An aspartate in one helix of the Umezawaea anti-anti-sigma factor sits at the centre of this site, with backbone and side-chain groups from the starting nanobody's CDR3 gathered around it. The structures are computer models, and every effect on binding is predicted from them rather than measured.

Target sequence: MTGPSLPLAPVGHALTIRVVRGRRSAIVRVDGEFGIDSAQRLGRELWDLCERFPFVVVDCEGLTFLGSAGLTVLLKVGIDARERRHELRFVITKPAVLAVLRVSKADTVLSVFSSMNDALAD

Starting nanobody: QVQLQESGGGLVQPGGSLRLSCAASGLTTSAYTIGWFRQAPGKEREFVAMIRWKDGITDYADSVKGRFTISRDNGKNTVYLQMDSLKPEDTAVYYCAAKRGISYTGLHPNFVDSWGQGTQVTVSS

A model of the two together, with the target as the first chain:
């Protein structure tokens, strides 16, 4: 038997998704790291919300990591939303995540805002 | 909801200058990226320049860097394109474009939210 049980290492890829539904809008708050396991789950959730709400805002202020799988899902959902004329907006503030968008040119595809107030205006 | 109206086009000789204006109405927030595209006959609409409304950060197509300058007047809700050292290849209809949110690396025509109706620029002797 090994020594006393140690706490599990921090889960570096856990993503928490919370959805607040209004009359004409939904706000999706994401916190943590957006990795492979969470990419498909968020993608399906955003697809479903865009079908039911004319206005969806994804609050990514708590997003600490955006990998290639997450980026691919965000791009697919963003392109699909535009083709279907759904409003899908992202609030992204962390420089590391913004740098991923800039390098990949995803900033030209997605509607990215620096604050919830900006994303909710219109 | 954002409406864009261009003005300032015209005929100019090679080496000349023009200033285009884009009046924007319906801006309820500073969270727009506004820019210019151009389209020559038989060609695809191409990115020219952009400015982020909130912080004034700009980007340019390589073909116009050093010759064109984009700017804004917050008090008039107007974006300007100063075009210097004009060449016959700059001949096109120029369109103002607006995208909600920020962009760092230009604008893509498929993801522009609002277009103006266009203003003709002709560079010919």
């Amino acid at each position: 038997m090994t020594g006393p049980s140690l706490p599990l290492a921090p889960v570096g890829h856990a993503l928490t998704i919370r959805v607040v539904r209004g009359r004409r809008s939904a706000i999706v708050r994401v916190d943590g790291e957006f990795g492979i396991d969470s990419a498909q789950r968020l993608g399906r959730e955003l697809w479903d919300l865009c079908e039911r709400f004319p206005f969806v805002v994804v609050d990514c202020e708590g997003l600490t990591f955006l990998g290639s799988a997450g980026l691919t899902v965000l791009l697919k959902v963003g392109i699909d939303a535009r083709e279907r004329r759904h409003e899908l907006r992202f609030v992204i503030t962390k420089p590391a995540v913004l740098a991923v968008l800039r390098v990949s040119k995803a900033d030209t595809v997605l509607s990215v805002f620096s604050s919830m107030n900006d994303a909710l205006a219109d | 909801q954002v409406q864009l109206q261009e003005s300032g086009g015209g005929l100019v000789q090679p080496g000349g200058s023009l200033r285009l204006s884009c009046a924007a109405s319906g801006l309820t927030t500073s969270a727009y990226t506004i820019g210019w595209f151009r389209q020559a006959p038989g060609k695809e609409r191409e990115f020219v320049a952009m400015i982020r409304w909130k912080d004034g950060i700009t980007d340019y197509a390589d073909s116009v860097k050093g010759r064109f300058t984009i700017s804004r007047d917050n008090g008039k809700n107007t974006v300007y394109l100063q075009m210097d050292s004009l060449k016959p290849e700059d001949t096109a209809v120029y369109y103002c474009a607006a995208k909600r949110g920020i962009s760092y690396t230009g604008l893509h025509p498929n993801f522009v939210d609002s277009w103006g109706q266009g203003t003709q620029v002709t560079v010919s002797s």

Numbering is sequential along each chain, not by antibody convention, which makes that aspartate target Asp107. The starting nanobody is the first baseline, and each step modifies the current one.

For the binder carrying Y32R+D113R, predicted association is strongly disfavored relative to the baseline. No reliable pose emerges. Binder Tyr32 in CDR1 only grazes the target, but CDR3 Asp113 forms a salt bridge with target Arg82, so reversing its charge plausibly turns attraction into repulsion.

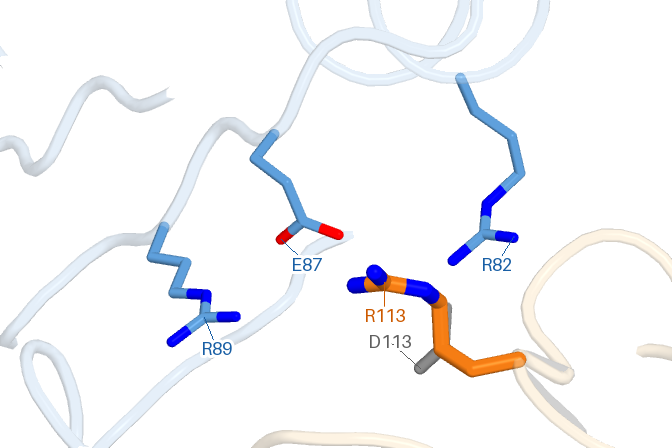
D113R is laid onto the earlier pose near target Arg82, Glu87 and Arg89, with the old side chain gray, the new orange and target residues blue. Dashes in these pictures mark polar contacts in a single prediction; the discussion ignores those that don't recur across predictions.

Next is A31V+S103Y+Y104L+N110T, predicted to bind far more loosely. In the baseline, binder Ala31 rests on target Phe113 and Asp118, while binder Ser103 and Tyr104 hydrogen-bond to target Asp107. The variant cannot be placed confidently, so the contacts identify no culprit.

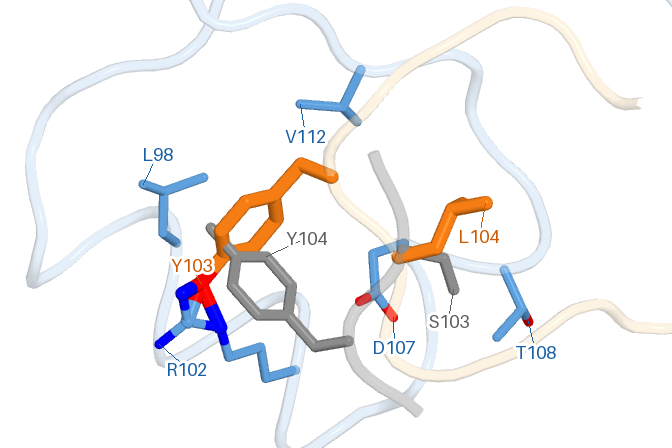
Y104L and S103Y appear with target Leu98, Arg102, Asp107 and Thr108.

I'd call Y32K+R100S+S103D+Y104F a heavy predicted loser, without a dependable pose. It removes binder Arg100, which pairs with target Asp122 and lies against target Phe113, and puts a carboxylate where binder Ser103 meets target Asp107. Either could hurt.

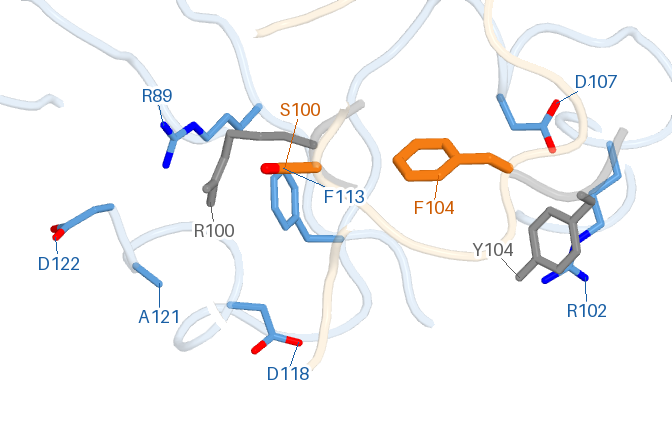
R100S and Y104F appear with target Arg102, Asp107, Phe113 and Asp122.

Basically, K99R pushes predicted binding downward. CDR3 Lys99 hydrogen-bonds to the backbone of target Asp107 and Leu110. Arginine also reaches the backbone of target Thr108 and Val109, but binder Ser103 and Thr29 lose their respective contacts with target Asp107 and Ala121. The larger group may fit at its neighbours' expense.

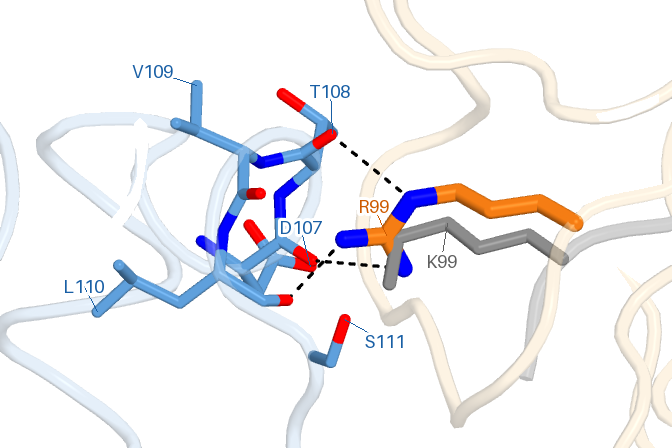
K99R is shown beside target Asp107 through Ser111.

With K99H, modelled association is strongly disfavored, and no pose is trustworthy. Histidine, shorter and mostly neutral, probably cannot serve the target backbone as lysine's ammonium group does.

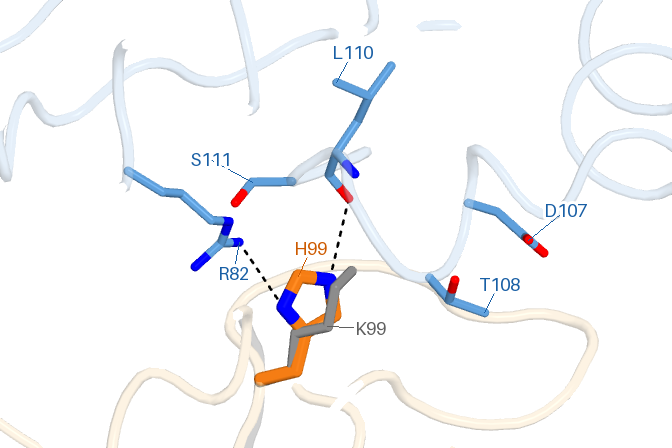
K99H is shown with target Asp107, Thr108 and Leu110.

The next step, R100Y+D113Q, gives a looser predicted binder. The tyrosine lies against target Glu87 and Phe113, but the salt bridges to target Asp122 and Arg82 disappear, as does a hydrogen bond to target Ala121. Aromatic packing apparently does not repay those losses.

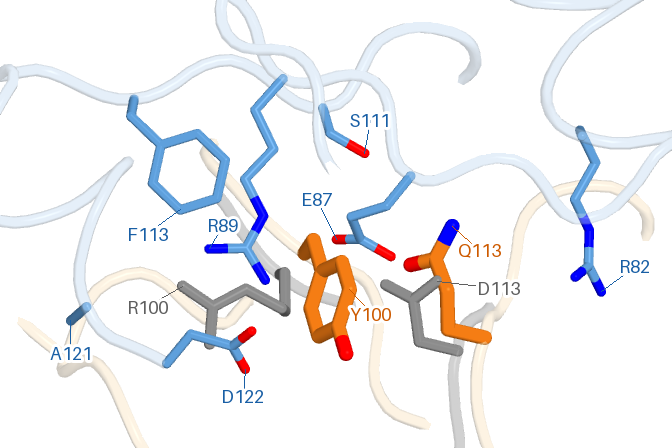
R100Y and D113Q appear with target Arg82, Glu87, Phe113 and Asp122.

I'd call T28N neutral for predicted binding. This CDR1 position goes from grazing target Asp122 to resting on target Ala121, while binder Thr29, Ala31 and Arg100 each lose some packing. It looks like an even trade, and the baseline stays.

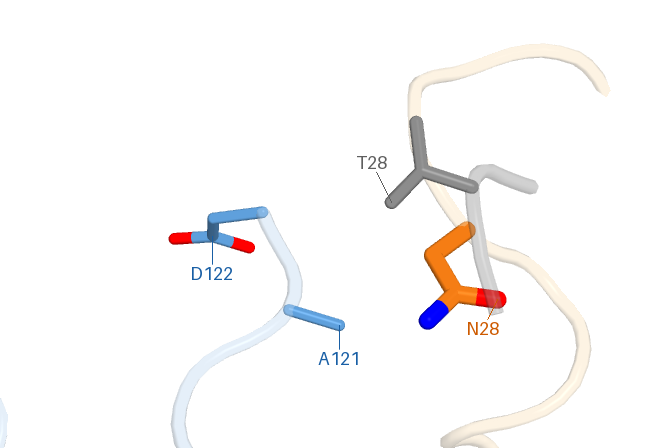
T28N is shown beside target Ala121 and Asp122.

T28R+A31G+Y104H+F111V pushes expected binding sharply downward, leaving no credible pose. Binder Phe111 normally covers target Ile79, Arg82 and Val109. Valine may be too small for that largely hydrophobic patch, though its effect is not isolated.

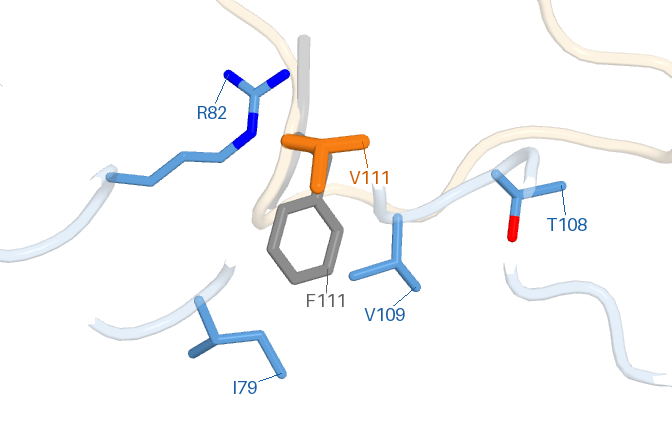
F111V is shown with target Ile79, Arg82 and Val109.

For K54R+I102V+T105S+H108N, predicted association is favored, and this becomes the baseline. CDR2 Arg54 keeps the salt bridge to target Asp118, binder Val102 keeps the backbone pairing with target Val112, and binder Ser105 still bonds to target Asp107 while leaving target Arg102. Binder Asn108 now settles against target Thr108, and binder Tyr104 reaches target Leu98. The added packing may explain the gain, but no single replacement can claim it.

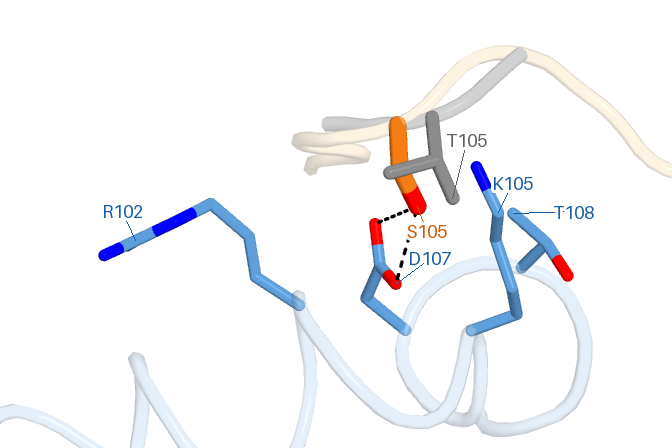
T105S is shown with target Arg102, Lys105 and Asp107.

Evaluated next is T29S+R54K+Y104L+N108H, predicted to bind about as tightly as the baseline and not adopted. Packing on target Ala121 and Thr108 fades, while the lysine retains the salt bridge. The leucine keeps tyrosine's partners and adds a backbone hydrogen bond to target Arg102, suggesting that a ring is optional here.

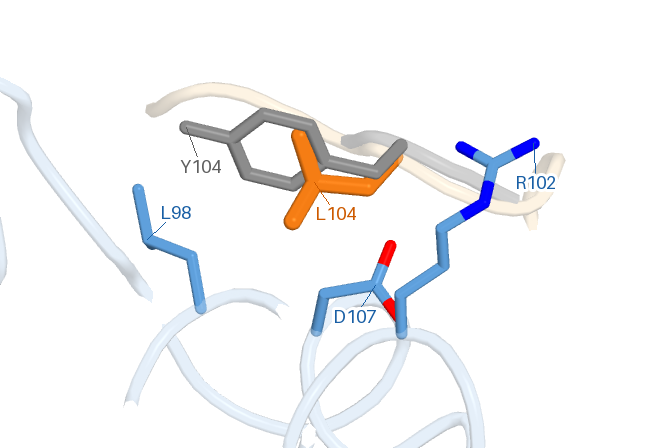
Y104L is shown with target Leu98, Arg102 and Asp107.

I'd call G101L+V102Y+N110M+F111K a severe predicted loser, with no convincing pose. Bulk at binder positions 101 and 102 could obstruct pairing with the target strand at Val112, and lysine brings charge to the patch that binder Phe111 covers.

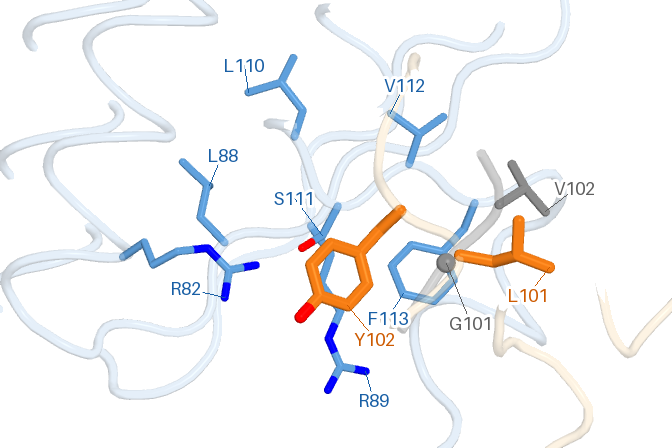
V102Y and G101L are laid onto the earlier pose near target Leu110 through Phe113.

Basically, S105Y+G106V drives computed binding far down. Binder position 105 trades its hydrogen bonds to target Asp107 for packing on target Lys105, and the valine, like the glycine, only brushes target Thr108. Losing the hold on the aspartate is a likely cause, though packing on target Val112 also goes.

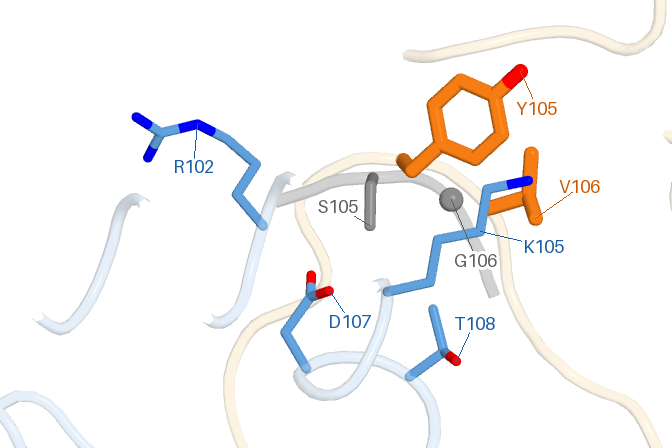
S105Y and G106V appear with target Lys105, Asp107 and Thr108.

For S103L+N110F+F111M+V112L, predicted association is heavily disfavored. Binder Met111 no longer reaches target Ile79, binder Leu103 swaps a hydrogen bond for packing, and binder Phe110 and Leu112 offer little contact. Binder Lys99 also ends up near the like charge of target Arg82. The cost may well be shared.

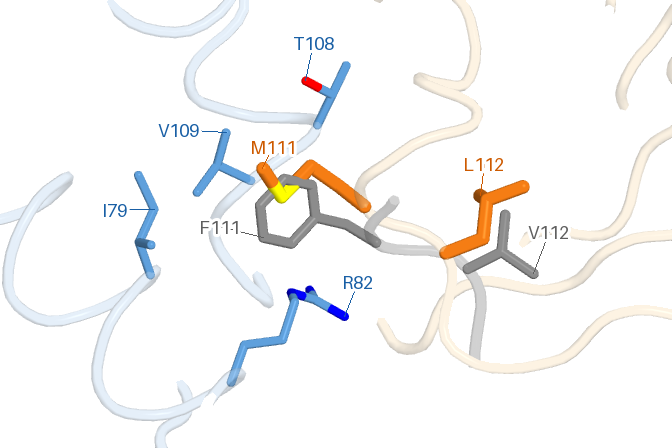
F111M and V112L appear with target Ile79, Arg82, Thr108 and Val109.

The next replacement, R52Q in CDR2, yields a tighter predicted binder and joins the baseline. Neither side chain touches the target consistently, and binder Tyr104 loses its packing on target Asp107, so the contacts do not explain the gain.

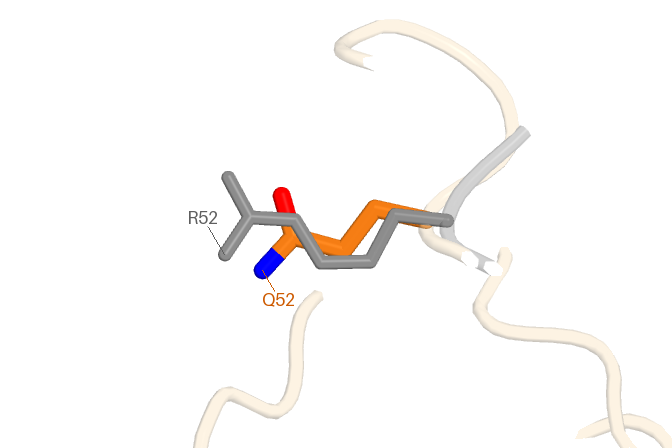
R52Q is shown with no target residue near enough to draw.

I'd call S30P+S103T a predicted winner, and both are carried forward. Binder position 103 exchanges its hydrogen bond to target Asp107 for packing on that residue and target Thr108. Binder Arg100 gains a bond to the backbone of target Asp122, as binder Lys99 loses its bond to target Asp107. Position 30 makes no lasting contact either way, although proline may stiffen CDR1. Either replacement could be responsible.

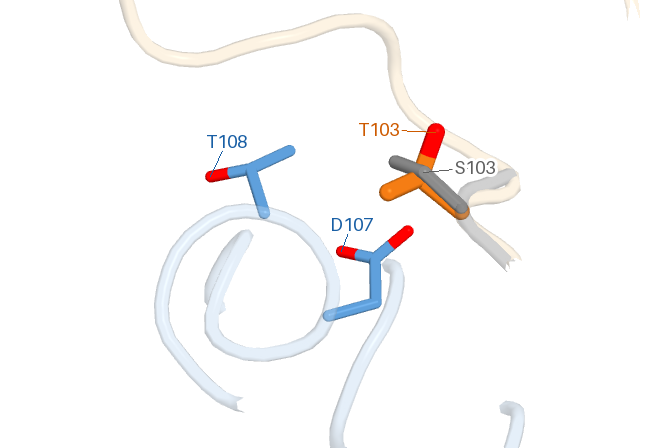
S103T is shown beside target Asp107 and Thr108.

D113W pushes predicted binding steeply downward. The salt bridge to target Arg82 gives way to glancing contacts, and binder Thr103, Tyr104 and Ser105 each lose an interaction. This lone replacement suggests that the charge pair helps seat the whole loop.

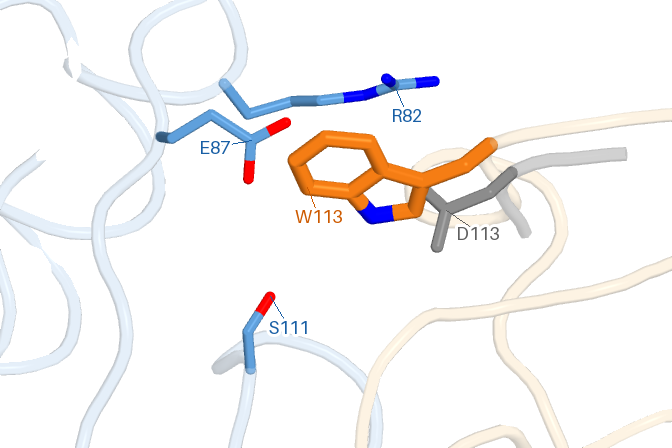
D113W is shown with target Arg82, Glu87 and Ser111.

For T29R+S105Y, modelled association is disfavored. The arginine rests on target Ala121 and the tyrosine on target Arg102, but binder Ser105's hydrogen bonds to target Lys105 and Asp107 vanish, along with bonds to the target's C-terminal backbone. New contacts, including a salt bridge from binder Arg100 to target Glu87, apparently cannot compensate.

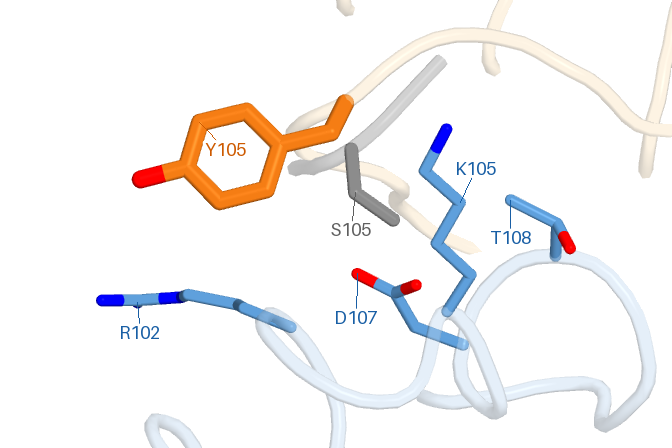
S105Y is shown with target Arg102, Lys105 and Asp107.

With V102W+L107N, the binder is predicted to be much looser. The tryptophan keeps the backbone pairing and reaches target Leu98 and Asp107, while the asparagine only skims the surface. Binder Thr103 and Tyr104 lose their packing on target Thr108 and Leu98, respectively, so the large ring may be displacing its neighbours.

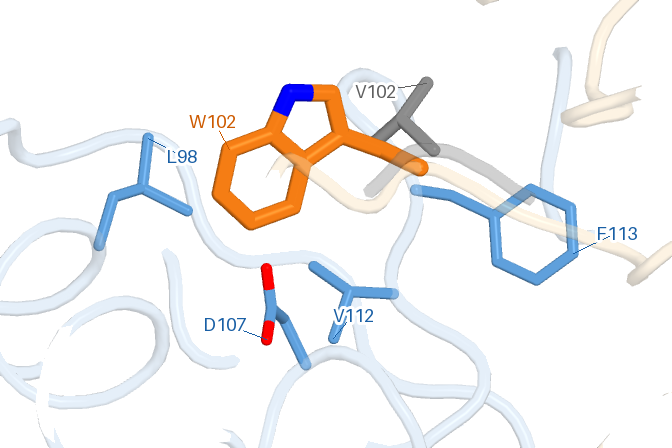
V102W is shown with target Leu98, Asp107, Val112 and Phe113.

The best design carries S30P+R52Q+K54R+I102V+S103T+T105S+H108N and is predicted to bind far better than the start, with a confidently modelled interface.

Final sequence: QVQLQESGGGLVQPGGSLRLSCAASGLTTPAYTIGWFRQAPGKEREFVAMIQWRDGITDYADSVKGRFTISRDNGKNTVYLQMDSLKPEDTAVYYCAAKRGVTYSGLNPNFVDSWGQGTQVTVSS

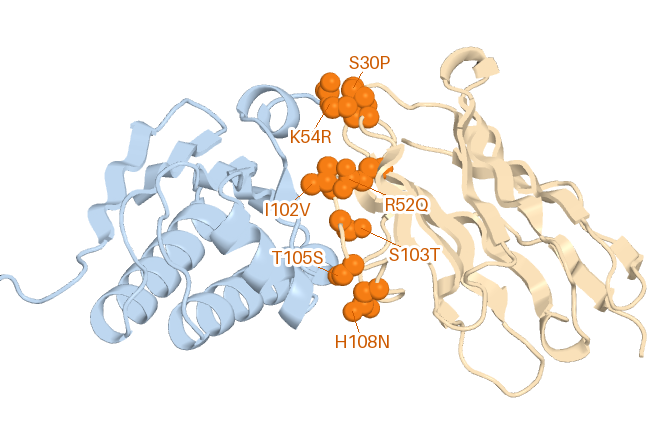
The final complex shows the target in pale blue, the binder in pale orange and side chains changed from the start as orange spheres.

The predictions favor a binder that works mainly through CDR3. Around target Asp107 and Thr108, they favor lysine at binder position 99, small hydroxyl side chains at 103 and 105, and tyrosine or possibly leucine at 104. A compact aliphatic residue at binder 102 suits the pairing with target Val112. Binder Phe111 covers target Ile79 and Val109, binder Asp113 answers target Arg82, and binder Arg100 holds the target's C-terminus. In CDR2, the favored designs keep a positive charge at 54 for target Asp118 and have glutamine at 52. The predictions argue against removing the binder's acid at 113 or putting arginine or histidine at 99. Less firmly, since these came in combinations, they also discourage large aromatics at 102 or 105 and replacing binder Arg100 or Phe111.